Interviewer: Which surface of the target, an MPN domain-containing protein from Dehalococcoidia bacterium DG_22, does this nanobody cover?

Target: MFTIEKHYIDEMIAHAHQEGPIECCGVLGGRDGRVLKLYQATNAEHSRYCYNIESQDLFRINRECEENGWQFLAIYHSHPDSQAYPSPTDVRLAALWPDSLYFIVSLLSPEDPEVRAFRIRDGEVTEETIEIV

Starting binder: QVQLVQSGGGLVQAGGSLRLSCAASVRLPGNSFTGWYRQAPGKQRELVADILRDGAAYYADSGKGRFTISRDNAKNTVYLQMNRLKPEDTAVYYCHARSFPNSGESAWGQGTQVTVSS

The two are predicted to dock like this:
Amino acid sequence: MFTIEKHYIDEMIAHAHQEGPIECCGVLGGRDGRVLKLYQATNAEHSRYCYNIESQDLFRINRECEENGWQFLAIYHSHPDSQAYPSPTDVRLAALWPDSLYFIVSLLSPEDPEVRAFRIRDGEVTEETIEIV
Amino acid sequence: QVQLVQSGGGLVQAGGSLRLSCAASVRLPGNSFTGWYRQAPGKQRELVADILRDGAAYYADSGKGRFTISRDNAKNTVYLQMNRLKPEDTAVYYCHARSFPNSGESAWGQGTQVTVSS
Repeated sequence: MFTIEKHYIDEMIAHAHQEGPIECCGVLGGRDGRVLKLYQATNAEHSRYCYNIESQDLFRINRECEENGWQFLAIYHSHPDSQAYPSPTDVRLAALWPDSLYFIVSLLSPEDPEVRAFRIRDGEVTEETIEIV
Repeated sequence: QVQLVQSGGGLVQAGGSLRLSCAASVRLPGNSFTGWYRQAPGKQRELVADILRDGAAYYADSGKGRFTISRDNAKNTVYLQMNRLKPEDTAVYYCHARSFPNSGESAWGQGTQVTVSS
């Protein structure tokens, strides 16, 4: 179970809508398992996944997290045309982010966005329950 | 637990060059930052340069234009080339590595003294 304030969920959804047909991505930073800031990131050219965040965004996010004593708690990205579930490609690329928590925002039904969270280890997908507070 | 072993450093005349090395005992999983920090006596530790696994780099203003960070992924080693050194660059230099997500997978090197004489 992962606890997160509602406004962070709303921010992910808004970011997904803003990018439209292109996958958005970002990072959830915080401390002691508590999200303290959502970082919207630039999806690197030709990238479909968060692991290709624009490098200057990664350096900026890393510096701020280090200055505050925060960690990268989770990565998020959107599925503009598919369900909120890791694709086969997502599973294969999860090796770049071992033991990460992945939030996926689906806009398959744009008026009813779906947000789910997963852990992916050795190709095995396990859903993490989200507790919105 | 990853260990970072530093080498290089020492005494150099102003205007000279040094290359620092930071070798990791194992490759950090996933994407990672590896960077160089420095601490002069009586001052806070400050970032000098940082590099991602794909080679993208960031430079703090203090060394921009004079310092170059690079990596050799086959050797799990990151380098800091320091040119046109100034007495103000005198400090203990530390390498630091961390991976995504940060769940305690980070490490500091033991530190390397750099002394630049006038």

Designer: It covers a target helix running from Ser55 to Glu66, a strand around Phe72, and a patch around Leu96 and Trp97. Nothing here is measured; structures and outcomes are all computed.

Interviewer: Describe the change in predicted affinity from L52V, R53Y and N102H.

Designer: Predicted affinity falls. In CDR2, binder Leu52 lies against target Ser55, Leu58 and Phe59, while binder Arg53 and Asn102 make little or no contact. Valine may be too short to reach across that helix, but the mutant has no reliable pose to check.

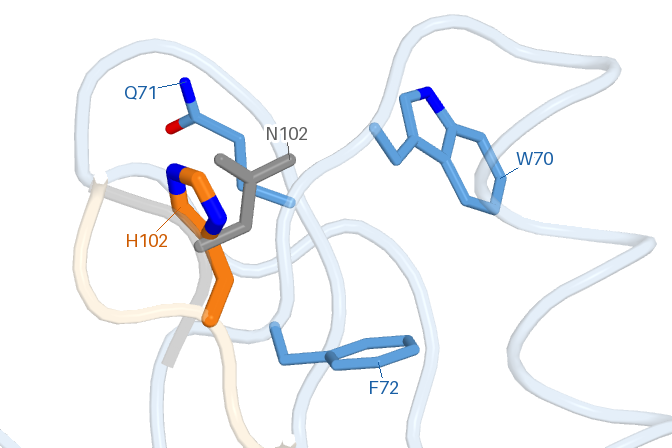
N102H, with the old side chain gray, the new one orange, and target Trp70, Gln71 and Phe72 blue. Each close-up shows one of several predicted models, with close polar atoms joined by dashes; a bond that most other predictions lack is treated as absent in the text.

Interviewer: Is the predicted effect of F33Y, D50L and R98Y on affinity positive, negative or null?

Designer: Strongly negative. Binder Phe33, in CDR1, covers target Leu58, Phe59 and Asn62. Binder Asp50 and Arg98 hydrogen-bond to that asparagine, and the arginine forms a salt bridge with target Glu66. Disrupting this polar network could explain the drop, though the mutant cannot be placed with confidence.

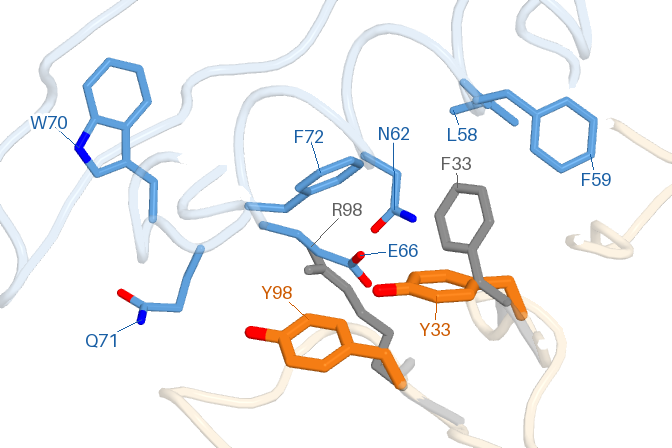
R98Y and F33Y laid onto the earlier pose, with target Leu58, Phe59, Asn62 and Glu66.

Interviewer: If L52Y and N102K were the only differences from the running best, would predicted binding remain the same?

Designer: No, it would decrease. Binder Tyr52 keeps target Leu58 and Phe59 but loses Ser55, and Lys102 in CDR3 reaches target Gln71. The binder shifts, gaining contact with target Leu96 and Phe72, while its Arg98 loses the hydrogen bond to target Asn62. The gains apparently fail to compensate.

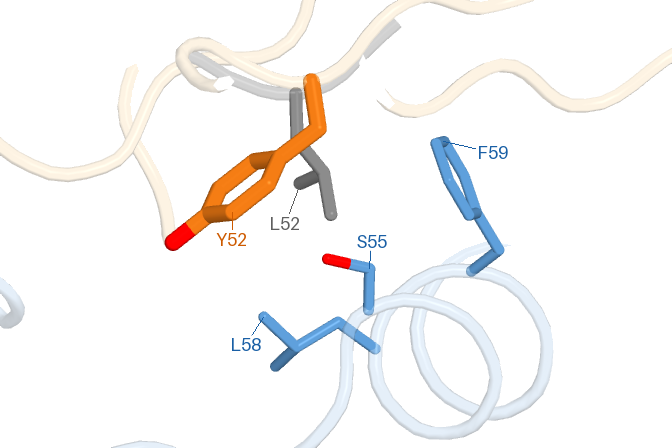
L52Y beside target Ser55, Leu58 and Phe59.

Interviewer: How does predicted affinity change with G30N, Y58L and R98Y?

Designer: It falls sharply. Binder Gly30 only grazes the target, but Tyr58 in CDR2 rests on target Phe59 and Arg63. The mutations remove that aromatic ring along with the charge facing target Glu66. Either loss may matter, and no dependable pose emerges.

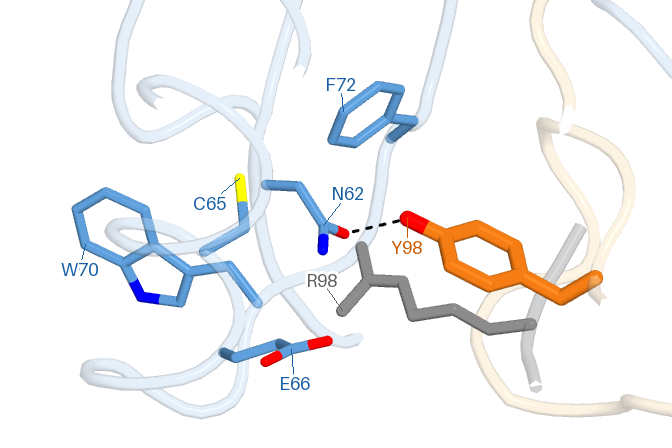
R98Y with target Asn62, Glu66 and Phe72.

Interviewer: Are A56Y and H96K positive, negative or null for predicted affinity?

Designer: Negative. Both binder positions start at the fringe of the interface. Tyr56 now lies against target Ser55 and Gln56, and binder Lys96 forms a salt bridge with target Glu66. However, binder Arg98 loses its hydrogen bond to target Asn62, perhaps disturbed by another positive charge nearby.

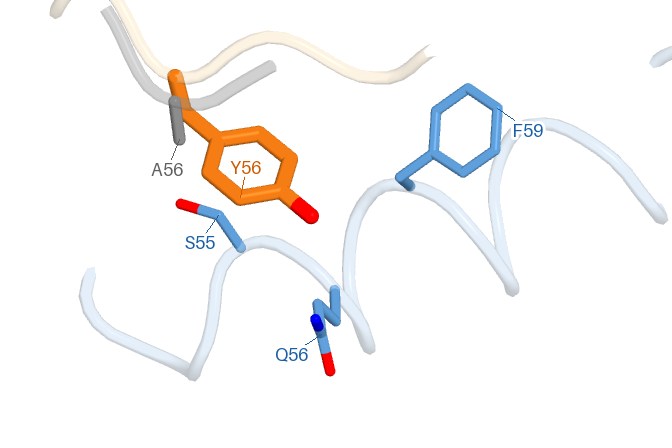
A56Y beside target Ser55, Gln56 and Phe59.

Interviewer: With only D50N, A57S and Y58R changed, would modelled binding stay the same?

Designer: No, it would weaken. These CDR2 positions all face target Phe59, though binder Ala57 only brushes it. Removing an acid and adding arginine near target Arg63 might cause repulsion, but the pose is too uncertain to tell.

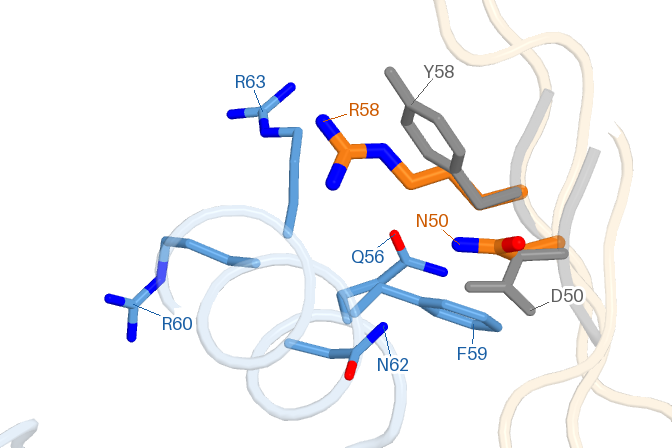
Y58R and D50N with target Phe59, Asn62 and Arg63.

Interviewer: What happens to predicted affinity with G30I, L52V and P101T?

Designer: It falls steeply. The binder gains a branched side chain near target Leu96, shortens its leucine on the helix, and loses the CDR3 proline resting on target Ser100. Without a trustworthy pose, the contacts cannot say which matters.

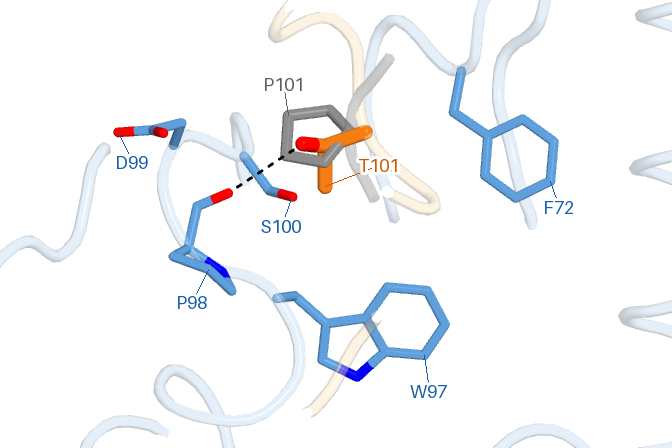
P101T near target Trp97, Pro98 and Ser100.

Interviewer: Is the expected effect of P29M and I51F positive, negative or null?

Designer: Strongly negative. Binder Pro29 has no lasting target contact and Ile51 only skims target Phe59, so the old contacts don't explain it, and the new pose is uncertain. The mutations may disturb the shape of CDR1 or CDR2.

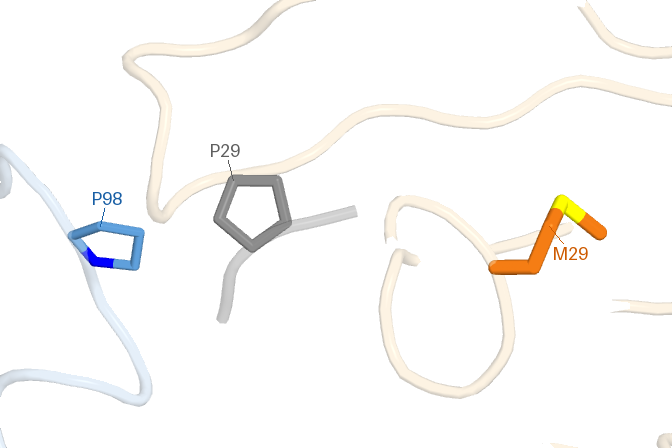
P29M laid onto the earlier pose, near target Pro98.

Interviewer: Would predicted binding remain the same with just G30F, R98Y and P101R?

Designer: No, it would decrease. Binder Phe30 settles on target Leu96, and binder residue 101 moves from target Ser100 to Pro98. Binder Tyr98 lies against target Phe72 and hydrogen-bonds to its backbone, replacing the arginine's links to target Asn62 and Glu66. That may be a poor trade, although R98Y never appears alone.

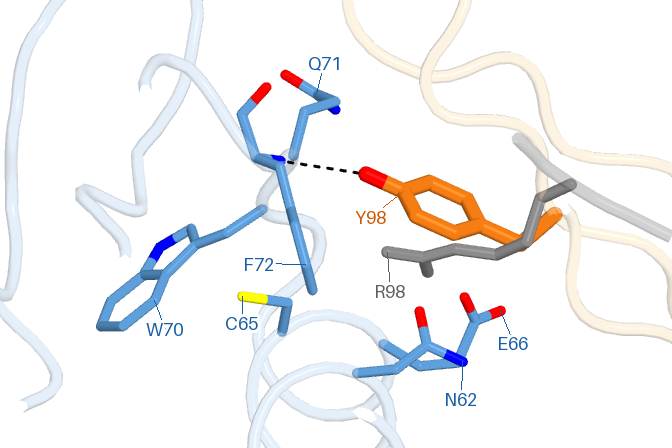
R98Y among target Asn62, Glu66, Trp70 and Phe72.

Interviewer: Describe the change in predicted affinity from F100L, P101S and S106E.

Designer: Predicted affinity rises, and this CDR3 mutant becomes the running best. Binder Leu100 keeps target Phe72 and Trp97 while releasing Leu58. Binder Ser101 leaves target Ser100, Glu106 makes no stable contact, and binder Asn102 now meets target Leu73. A smaller hydrophobic residue and the loss of proline's rigidity may let the loop settle toward the strand.

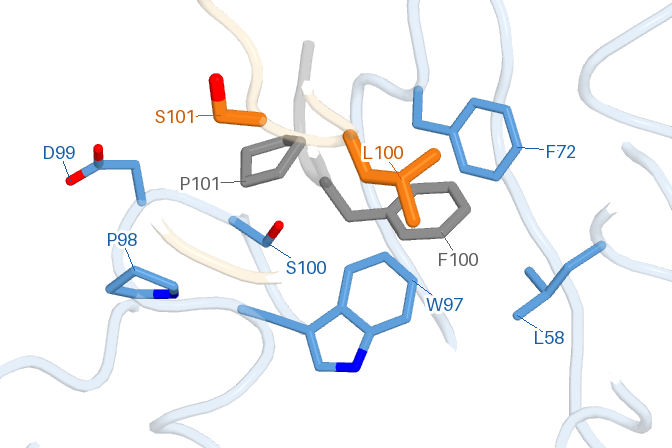
F100L and P101S with target Leu58, Phe72, Trp97 and Ser100.

Interviewer: On that background, are A57L and S103D positive, negative or null for predicted affinity?

Designer: Positive, so both carry forward. The backbone of binder Leu57 hydrogen-bonds to target Gln56, while binder Asp103 just brushes target Gln71. Target Glu66 gains a salt bridge with framework Arg45, as framework Tyr37 switches from hydrogen bonding to packing against it. Binder Asp50 bonds to target Asn62, and the Leu73 contact goes. The benefit may therefore come indirectly, through adjustments along the helix.

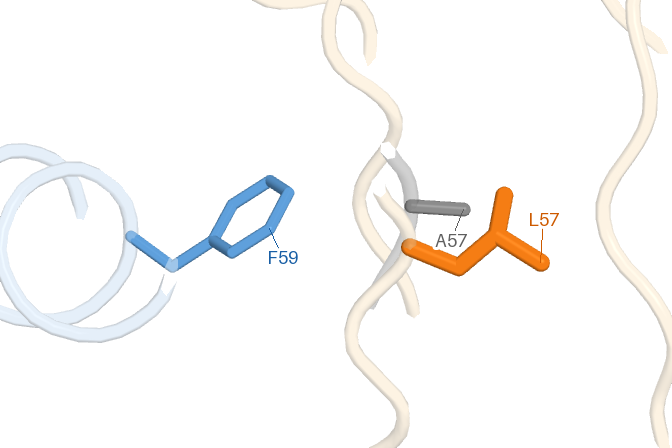
A57L beside target Phe59.

Interviewer: If G30F, D54N and N102A were the only differences, would computed binding hold?

Designer: No, it would drop greatly. Binder Phe30 presses on target Leu96, and binder Asn54 grazes target Ser55. Binder Ala102 makes a backbone hydrogen bond with target Asp99, where the asparagine had rested. Meanwhile binder Leu57 loses its bond to target Gln56, which may contribute.

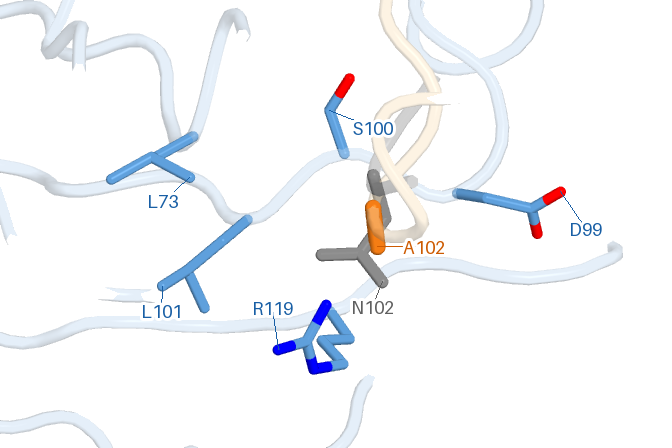
N102A near target Leu73, Asp99 and Ser100.

Interviewer: How does predicted affinity respond to A56S and N102A?

Designer: It holds about steady, and the running best stays. Binder residue 56 touches target Phe59 as either alanine or serine, and binder residue 102 trades target Asp99 for Ser100. Both positions seem to accept small side chains.

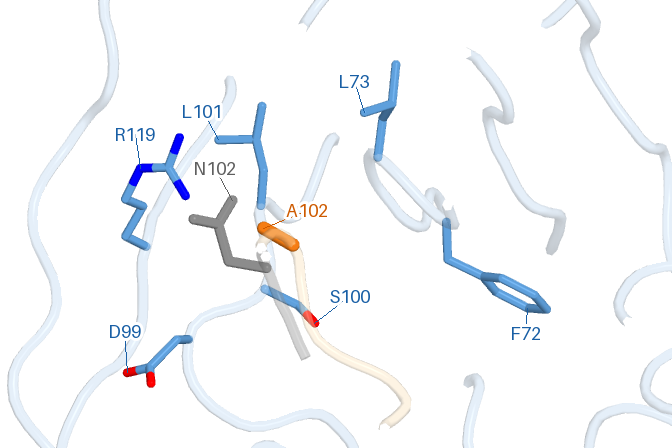
N102A with target Phe72, Leu73, Asp99 and Ser100.

Interviewer: Is G30F with A56S positive, negative or null in the predictions?

Designer: Strongly negative. Binder Ser56 adds a hydrogen bond to target Ser55, and binder Phe30 and Asn31 engage target Leu96 more closely, so the contacts don't explain the loss. Since A56S is tolerated alongside N102A, suspicion falls on G30F, which appears only in mutants that fare worse.

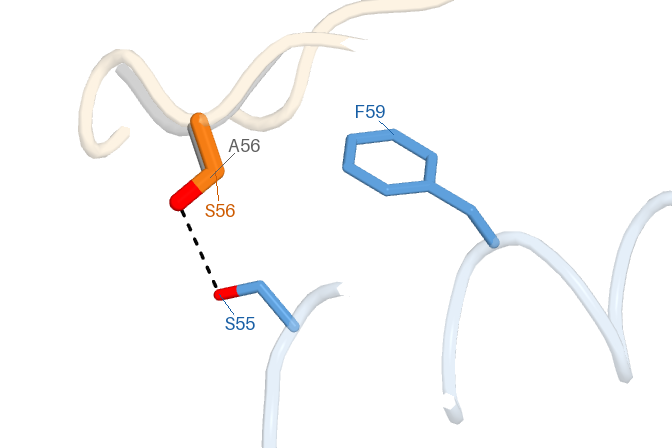
A56S beside target Ser55 and Phe59.

Interviewer: With F33I, L57A and N102A as the only changes, would predicted binding remain the same?

Designer: No, it would increase, making this the running best. Binder Ile33 keeps target Phe59 and Asn62 but gives up Leu58 and Phe72. Binder Ala102 now pairs backbone to backbone with target Phe72 and rests on Leu73. Restored binder Ala57 keeps the backbone bond to target Gln56, so that bond needs no leucine. Framework Tyr37 regains its hydrogen bond to target Glu66, while the binder's Arg45 salt bridge and Asp50 hydrogen bond go. Perhaps the smaller residue 33 lets CDR3 approach the strand, since N102A makes no such pairing in the earlier mutants.

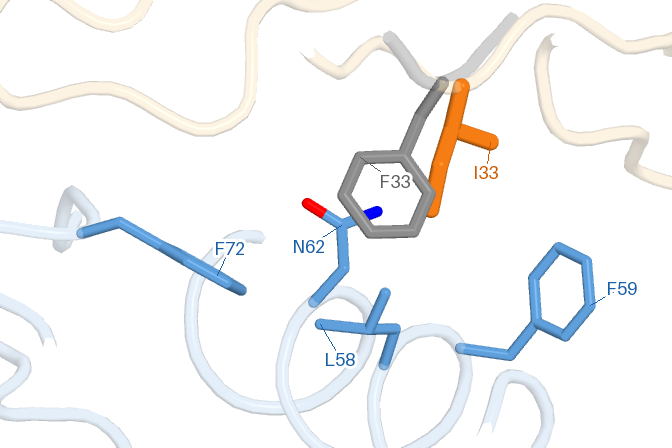
F33I with target Leu58, Phe59, Asn62 and Phe72.

Interviewer: Describe what D50G, L100M and A102S do to predicted affinity.

Designer: It falls sharply. Binder Gly50 has no side chain to lay against target Phe59. Binder Met100 keeps target Phe72 and Trp97 but trades Asn62 for Leu58, and binder Ser102 abandons the strand to hydrogen-bond with target Asp99 and Arg119. Binder Tyr58 also loses target Arg63. The new polar bonds probably cannot replace the strand pairing and helix packing.

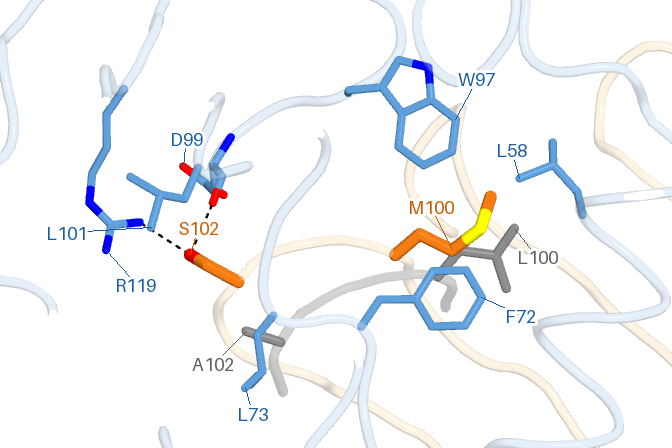
L100M and A102S with target Phe72, Leu73, Trp97, Asp99 and Arg119.

Interviewer: Is the predicted effect of L52V, S101L and A102M positive, negative or null?

Designer: Strongly negative. Binder residues 101 and 102 lose their backbone bonds to target Phe72, and binder Val52 no longer reaches target Ser55. The binder moves, losing hydrogen bonds to target Gln56 and Glu66 and bringing its own Glu106 near that like-charged glutamate. The larger CDR3 side chains may not fit beside the strand.

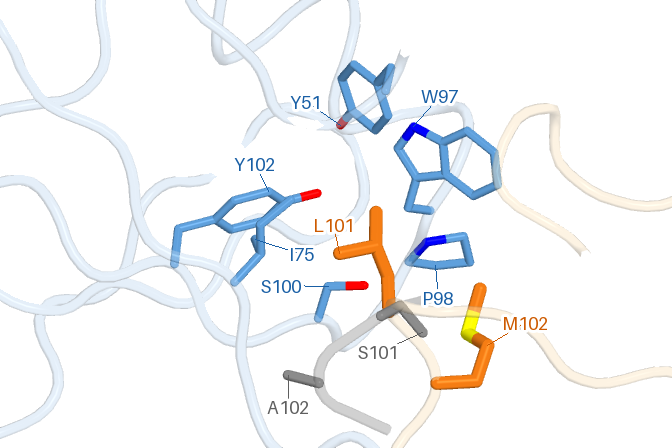
A102M and S101L, with the old binder laid onto the new pose, near target Trp97, Pro98 and Ser100.

Interviewer: If G30Y, S101G and D103S were the only differences, would expected binding remain the same?

Designer: Yes, roughly, so they are not kept. Binder Tyr30 gains contact with target Leu96, binder Gly101 loses the backbone bond to target Phe72, and binder residue 103 still grazes target Gln71. Gain and loss may cancel. A large residue at position 30 is evidently not always ruled out.

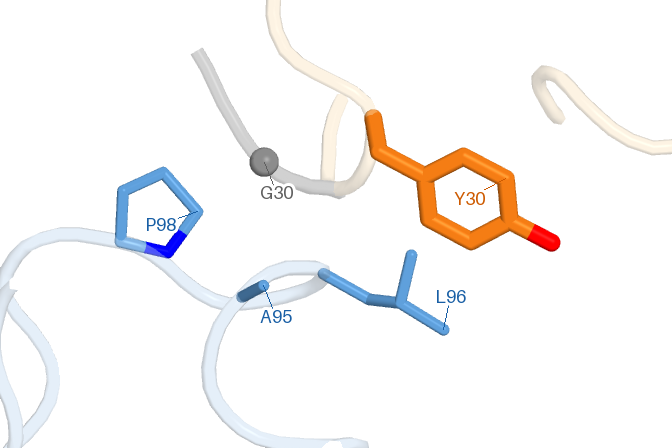
G30Y beside target Ala95, Leu96 and Pro98.

Interviewer: Which design comes out best overall?

Designer: The one carrying F33I, F100L, P101S, N102A, S103D and S106E. It is predicted to bind far better than the start, with a confidently modelled interface.

Final design: QVQLVQSGGGLVQAGGSLRLSCAASVRLPGNSITGWYRQAPGKQRELVADILRDGAAYYADSGKGRFTISRDNAKNTVYLQMNRLKPEDTAVYYCHARSLSADGEEAWGQGTQVTVSS

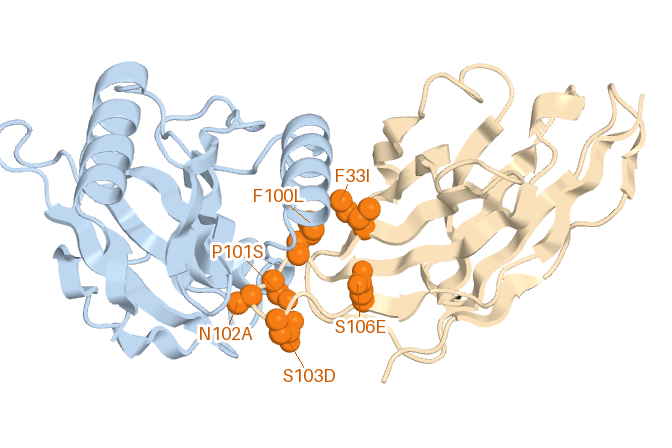
The final complex, with the target pale blue, the binder pale orange, and side chains that differ from the start as orange spheres.

Interviewer: What does this target want from a binder?

Designer: The predictions favor surrounding target Phe59 with the binder's aliphatic Ile33 and Leu52, aromatic Tyr58 and short, acidic Asp50. They favor polar partners along the same helix: binder Arg98 for target Asn62, framework Tyr37 for target Glu66, and the binder's backbone at 57 for target Gln56. Binder Asn31 holds the patch at target Leu96 and Trp97.

In CDR3, they favor leucine at 100 against target Phe72 and Trp97, followed by small residues, serine and alanine, whose backbones pair with the strand. They disfavor mutants that replace binder Asp50, Leu52, Tyr58 or Arg98, put phenylalanine at 30, or add bulk at 101 and 102, though those mutations all come with others, so individual blame is an inference. Extra contacts alone do not ensure better predicted binding.